The starting design is a 93-residue minibinder that lays two helices against small ribosomal subunit protein eS17 from the Asgard group. All structures and binding effects here are predicted by computation, and none is measured in an experiment.

Target sequence: MGSIRPTYIKAAARRLMQYYPDEFTDDFETNKRLVEQYTDVQTKTVRNRIAGYLVRLVKQEVAEKEAEIDQTGEEVLDDMDF

Starting design: PPLIKIILIYRIKIIEKIEEAIEERKQKKNKKHGQQQQEQEQEIIRIERMAERIYRRMEEALEAVDRGDDDEALRIMRIVEEDFEIFLRFINQ

Co-folded model of the target and the binder:
């Protein structure tokens, strides 16, 4: 039963990803430790919610990078200008 | 940079304090009936509105940092500090 709206948790997680790029992982326990380290958070509920959303953001970032690579390769093969 | 870290740490402290205040009042609401329960619910709504204003302003401060305008970010953060002080006085009544 959280008292804080999910939007504030998501915004905090997005800023952590922005300012500490390539630091967070898809492992929840690792992200919990990193959130404690970078924010000095004292509340387990707040820590866990931020760390959980960070997992989702990392997975989304990986998926976006993989789609970008596939798209670039497909464009080269599909168009023969000469 | 030290400014970004200070803002991130302060944001988390604000979130923790607001969540504590809301949770405490939800527990009090659950022990009340009728008009007293409605009054407690109105207090919770007011706390959430104060929190939303503070969070929005903190995003504006970070947006200013992102575009390199540290002076504007500091100006906004002074307003955030004032708004948070008002919030703390409200919940400690």
């Amino acid at each position: 039963m959280g008292s804080i709206r999910p939007t504030y948790i998501k915004a905090a997680a997005r800023r952590l990803m922005q300012y500490y790029p390539d630091e967070f992982t898809d492992d929840f326990e690792t992200n919990k430790r990193l959130v404690e380290q970078y924010t000095d958070v004292q509340t387990k509920t707040v820590r866990n919610r931020i760390a959980g959303y960070l997992v989702r953001l990392v997975k989304q970032e990986v998926a976006e990078k993989e789609a970008e690579i596939d798209q670039t390769g497909e464009e080269v093969l599909d168009d023969m200008d000469f | 940079p030290p400014l970004i870290k200070i803002i991130l740490i302060y944001r988390i402290k604000i979130i923790e304090k607001i969540e504590e205040a809301i949770e405490e009042r939800k527990q009090k609401k659950n022990k009340k009936h009728g008009q007293q329960q409605q009054e407690q619910e109105q207090e919770i709504i007011r706390i959430e509105r104060m929190a939303e204003r503070i969070y929005r302003r903190m995003e504006e401060a970070l947006e200013a940092v992102d575009r390199g305008d540290d002076d504007e970010a500091l100006r906004i953060m002074r307003i955030v500090e004032e708004d948070f002080e008002i919030f703390l006085r409200f919940i400690n009544q």

The binder's first helix runs from target Tyr19 and Tyr20, past the loop at target Val41 to Thr43, toward the target's N-terminus. Its second helix meets target Tyr8 and Tyr19 and pairs two acidic side chains with target Arg15.

What happens when E63D shortens binder Glu63, which only grazes target Arg15? The mutant ranks far better and becomes the running best. Asp63 forms a salt bridge with that arginine, and binder Arg11, Glu59 and Asp66 gain contacts too. The shorter side chain may let this whole patch settle closer.

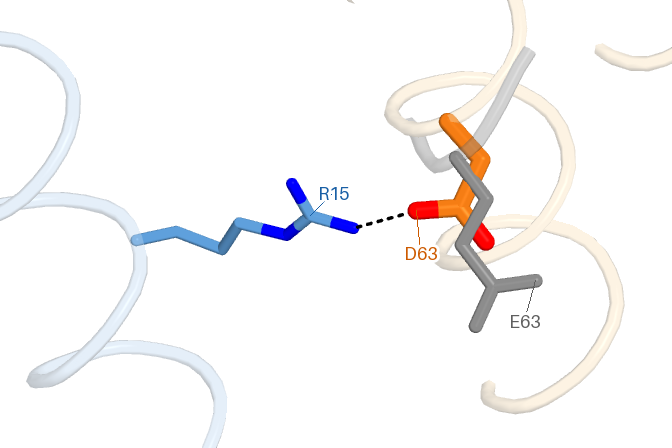
E63D beside target Arg15, with the old side chain in gray, the new one in orange and the target in blue. These views use one predicted model apiece and draw its polar contacts as dashes; a bond that most other predictions lack is treated as absent in the text.

Binder Glu59 pairs with target Arg15, while binder Leu62 rests against target Arg15 and Tyr19. How does E59N/L62T fare? It is predicted to impair binding severely, and no reliable bound arrangement emerges. Losing a charge and a hydrophobic contact together may undo this patch, though neither mutation can be singled out.

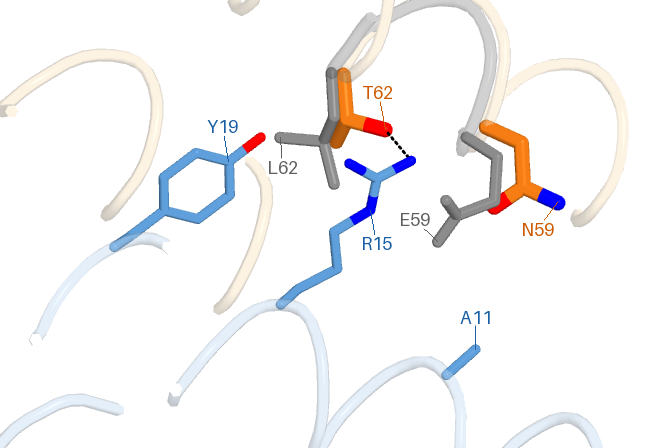
E59N/L62T with target Ala11, Arg15 and Tyr19.

What about I15M/E20Q, given that binder Ile15 touches target Val46 and binder Glu20 has no lasting partner? This pair ranks worse. Met15 lies against target Tyr8 and Ile9 instead, and binder Arg11 loses a hydrogen bond to the backbone of target Ala11. Flexible methionine may fit less snugly than branched isoleucine.

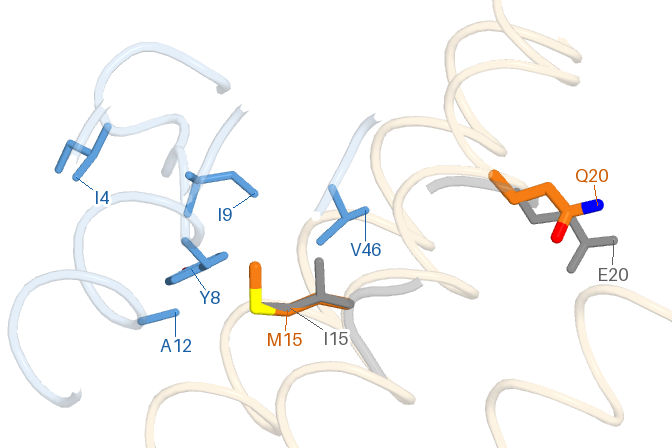
I15M/E20Q with target Tyr8, Ile9 and Val46.

Binder Ile4 touches target Tyr19, and binder Arg11 contacts target Ala11 and Ala12, close to target Arg15. What does I4A/R11F do? It is expected to help, and both mutations are carried forward. Ala4 keeps its partner, Phe11 lies against target Tyr8 and Ala11, and binder Pro1 and Lys5 join the interface. Replacing a repelling positive charge with an aromatic ring is a plausible reason, although the smaller alanine may contribute.

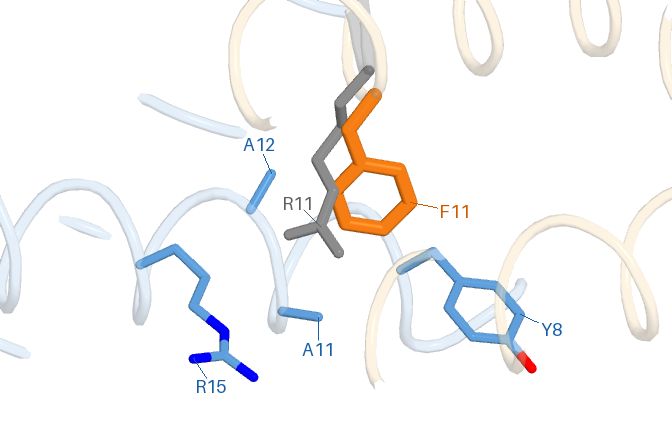
R11F among target Tyr8, Ala11, Ala12 and Arg15.

Binder Glu19 forms a salt bridge with target Arg49, and binder Glu52 just brushes target Tyr8. Where does E19Y/E52V land? It ranks about level with the running best and is not kept. Tyr19 spreads over target Ser3, Ile4, Thr43 and Val46 and hydrogen-bonds to target Thr45, while Val52 remains peripheral. The added surface may merely offset the lost salt bridge.

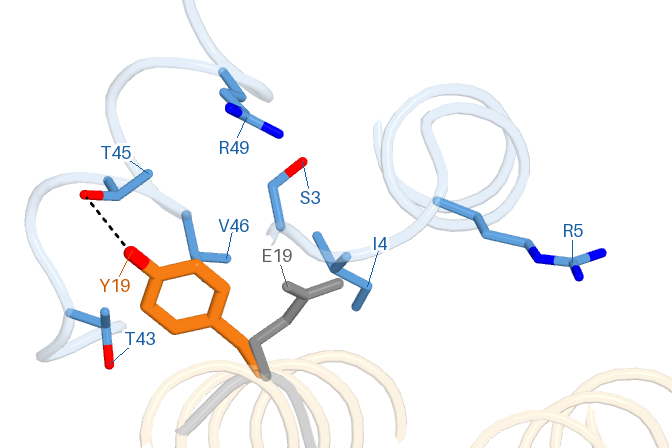
E19Y with target Ser3, Ile4, Thr45 and Arg49.

Binder Leu8 nestles against target Ala12, Arg15 and Leu16, while binder Glu16 hydrogen-bonds to the target loop at Gln42 and Thr43. What follows from L8H/E16S? The mutant ranks far worse and cannot be placed on the target with confidence. Histidine may be too polar for the leucine's site, and serine too short to reach the loop.

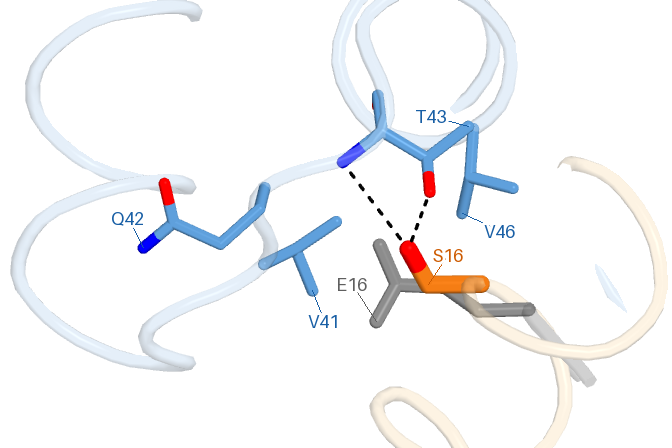
E16S facing target Val41, Gln42, Thr43 and Val46.

How does I12F/K13E play out, with binder Ile12 tucked among target Ala12, Thr39, Val41 and Ile50, and binder Lys13 skimming target Asp40? It is expected to hurt. Phe12 keeps those neighbors and adds target Leu16, but binder Phe11 and Glu16 each lose a contact, and Glu13 finds no stable partner. The ring may crowd the pocket, or the new acid may be repelled by target Asp40.

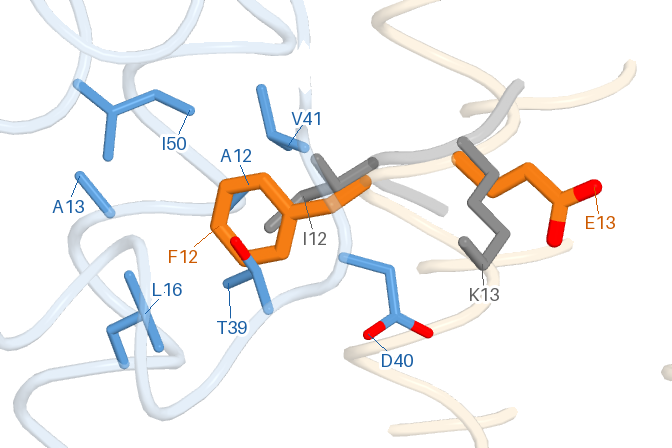
I12F/K13E with target Leu16, Thr39, Asp40, Val41 and Ile50.

Binder Glu52 scarcely reaches target Tyr8, and Asp69, in a binder loop, makes no consistent contact. Does E52W/D69R matter? It is predicted to improve binding and becomes the running best. Trp52 covers target Met1, Ser3, Ile4 and Thr7, while binder Ile18 and Glu19 gain contacts with target Tyr8. Since Arg69 stays unengaged, the broad tryptophan ring is the likelier cause, though it is not tested alone.

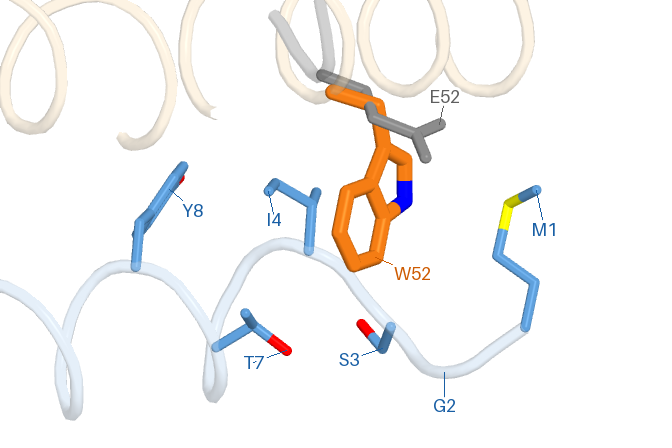
E52W with target Met1, Ser3, Ile4, Thr7 and Tyr8.

What if E59M alone replaces the binder glutamate that pairs with target Arg15? Predicted binding is essentially unchanged, so Glu59 stays. Met59 makes only glancing contact with target Ala11 and Arg15. The salt bridge seems dispensable, perhaps because binder Asp63 and Asp66 also engage that arginine.

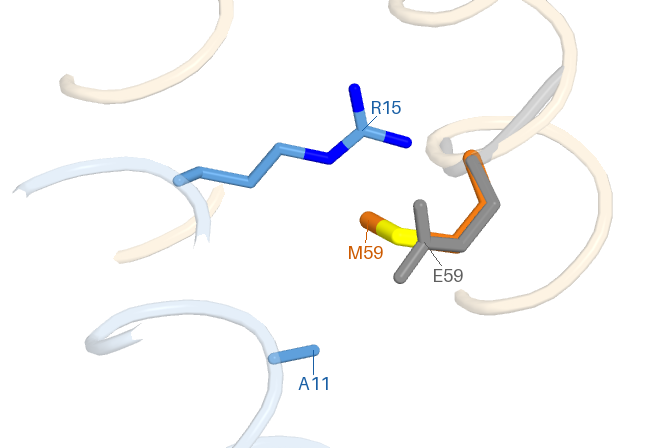
E59M beside target Ala11 and Arg15.

Binder Ile22 now leans on target Arg5. How does I22V/E59L do, altering both this residue and the acid facing target Arg15? It ranks worse. Leu59 reaches target Tyr8, but Val22 loses touch with the target, and binder Glu23 loses its salt bridge to target Arg5. As methionine is tolerated at position 59, losing that charge is an unlikely explanation; the shorter valine or the leucine's shape may be responsible.

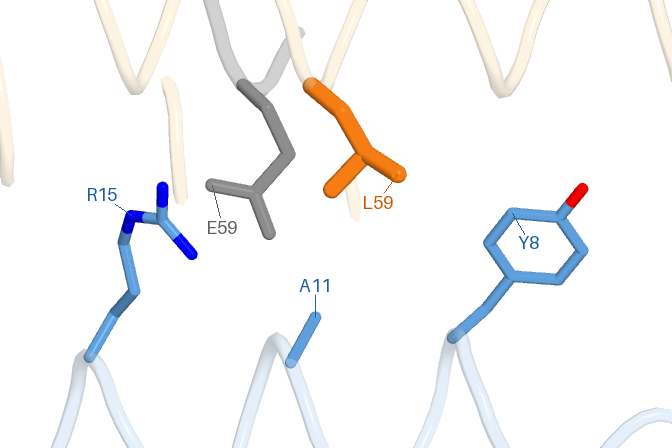
E59L with target Tyr8, Ala11 and Arg15.

What does L8R do where binder Leu8 meets target Arg15 and Leu16? It is expected to hurt badly, and no dependable complex is predicted. Arginine probably forces a positive charge into a hydrophobic site right beside the target's own arginine.

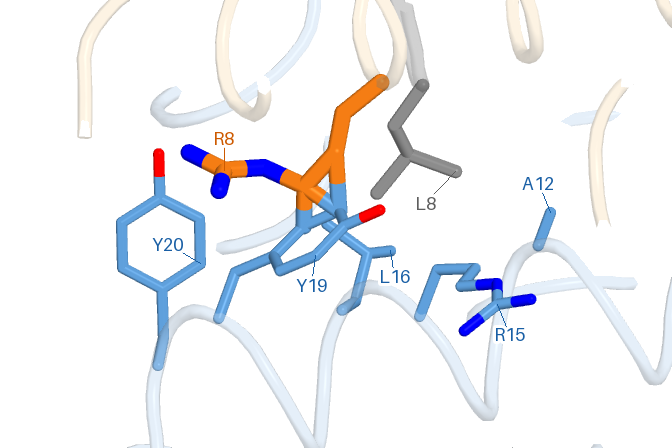
L8R among target Ala12, Arg15, Leu16, Tyr19 and Tyr20.

Binder Ile15 sits against target Tyr8 and Val46. Does removing one carbon with I15V make a difference? The mutation is predicted to impair binding. Val15 keeps both partners, so the contacts alone do not explain it; the smaller side chain may fill the space less completely.

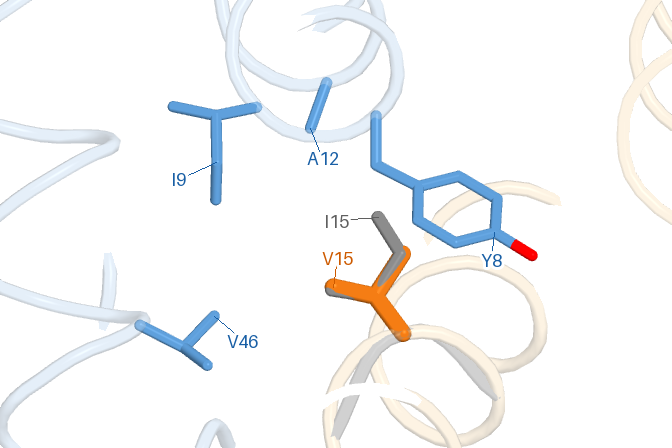
I15V with target Tyr8, Ile9, Ala12 and Val46.

And what of E19D, shortening a binder glutamate that bridges target Arg5 and Arg49 and hydrogen-bonds to target Tyr8? The ranking hardly moves, and Glu19 is retained. Asp19 preserves both salt bridges and the hydrogen bond, suggesting that the flexible arginines can accommodate either acid.

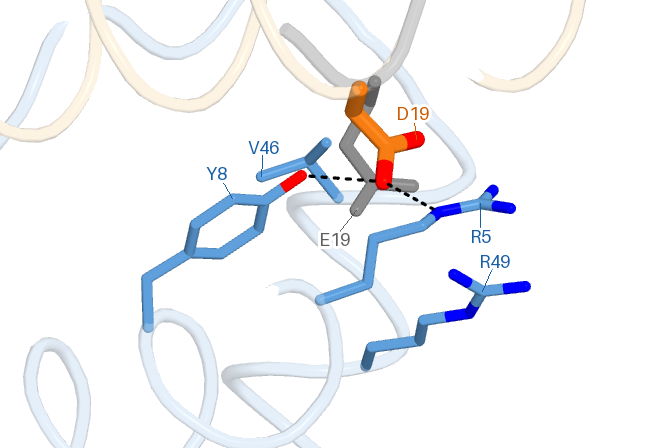
E19D with target Arg5, Tyr8, Val46 and Arg49.

Binder Glu20 lacks a regular partner, whereas binder Glu59 pairs with target Arg15. What comes of making both hydrophobic with E20L/E59M? This is expected neither to help nor to hurt, and the running best stands. Leu20 stays off the target and Met59 again only brushes it, consistent with neither acid being essential.

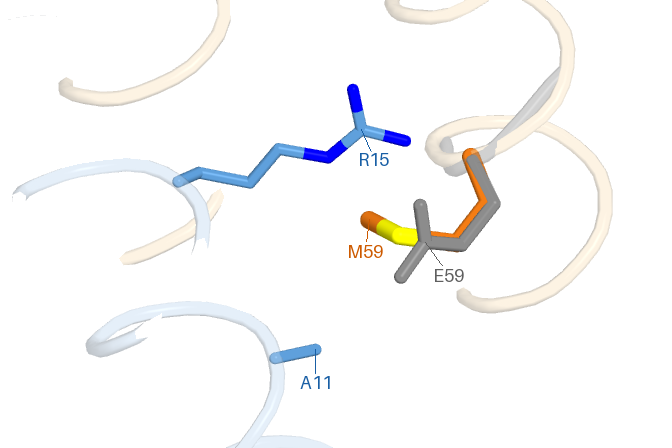
E59M, from E20L/E59M, near target Ala11 and Arg15.

Binder Glu16 holds the target loop at Gln42 and Thr43, and binder Glu48 touches target Ile4. How does E16Q/E48M compare? It ranks about the same and is set aside. Gln16 keeps the loop hydrogen bonds, Met48 keeps its partner, and binder Glu20 gains a hydrogen bond to target Thr43. Position 16 appears to need reach and hydrogen bonding more than charge.

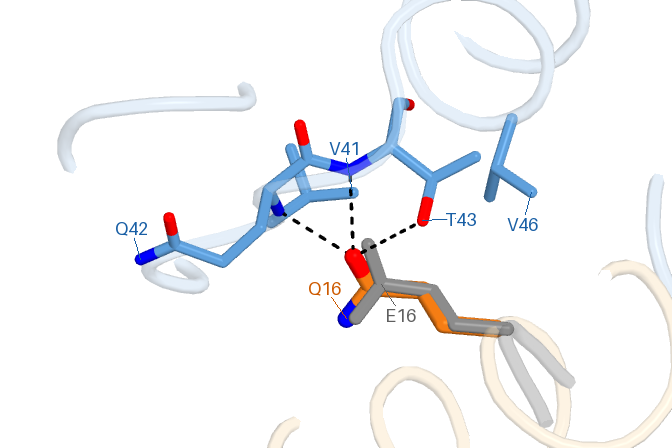
E16Q facing target Val41, Gln42, Thr43 and Val46.

What is the effect of A4S/L8N, with binder Ala4 on target Tyr19 and binder Leu8 on target Arg15 and Leu16? The pair is predicted to impair binding. Ser4 keeps its contact, but Asn8 trades target Leu16 for target Tyr19, and binder Glu19 loses its salt bridge to target Arg5. Weaker hydrophobic packing at position 8 would fit the histidine and arginine mutants too, although serine may share the blame.

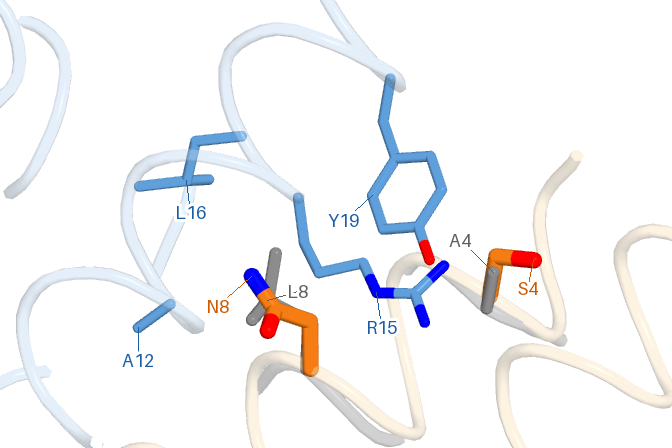
A4S/L8N with target Ala12, Arg15, Leu16 and Tyr19.

Binder Glu19 pairs with target Arg5 and Arg49, and binder Asp63 with target Arg15. Where does E19D/D63S rank? It roughly ties with the running best and is not adopted. Asp19 keeps both salt bridges, while Ser63 hardly reaches its arginine. The earlier gain from E63D may therefore owe more to removing glutamate than to adding a salt bridge, or later mutations may have made that bridge redundant.

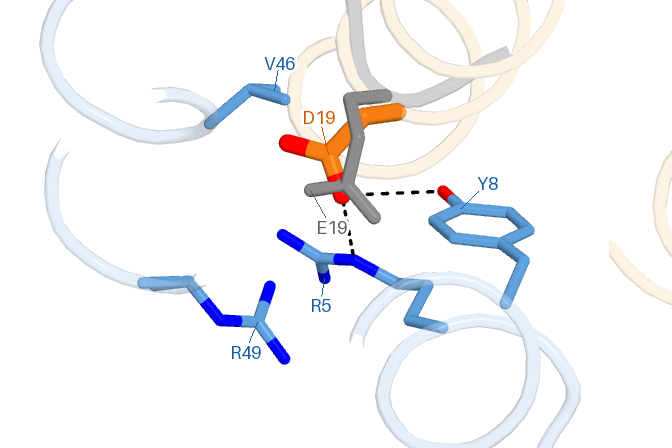
E19D, from E19D/D63S, with target Arg5, Tyr8, Val46 and Arg49.

The best design overall carries I4A/R11F/E52W/E63D/D69R. It ranks far better than the start, and its interface is predicted with confidence.

Final design: PPLAKIILIYFIKIIEKIEEAIEERKQKKNKKHGQQQQEQEQEIIRIERMAWRIYRRMEEALDAVDRGRDDEALRIMRIVEEDFEIFLRFINQ

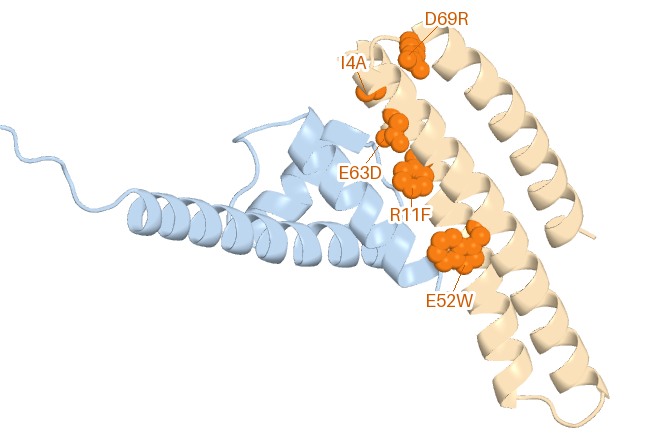
The final complex, with the target in pale blue, the binder in pale orange and the mutated side chains as orange spheres.

Against this target, the predictions favor a closely fitted hydrophobic stripe on the binder's first helix: leucine at 8 and isoleucine at 12 and 15, probably also at 22. They favor aromatic rings at binder position 11, beside target Tyr8, and at 52, over the target's N-terminus, though each arrives with a second mutation.

Around that core, they favor glutamate or glutamine at binder position 16 to hydrogen-bond with the target loop, and accept either acid at 19 between target Arg5 and Arg49. Near target Arg15, the preferred arrangement has binder Leu62, Asp66 and a short side chain at 63, while the salt bridge from either 59 or 63 can be spared. The changes to avoid are polar or charged residues at binder position 8 and a smaller residue at 15, along with, on the evidence of paired mutations, extra bulk at 12, serine at 16, and small polar residues at both 59 and 62.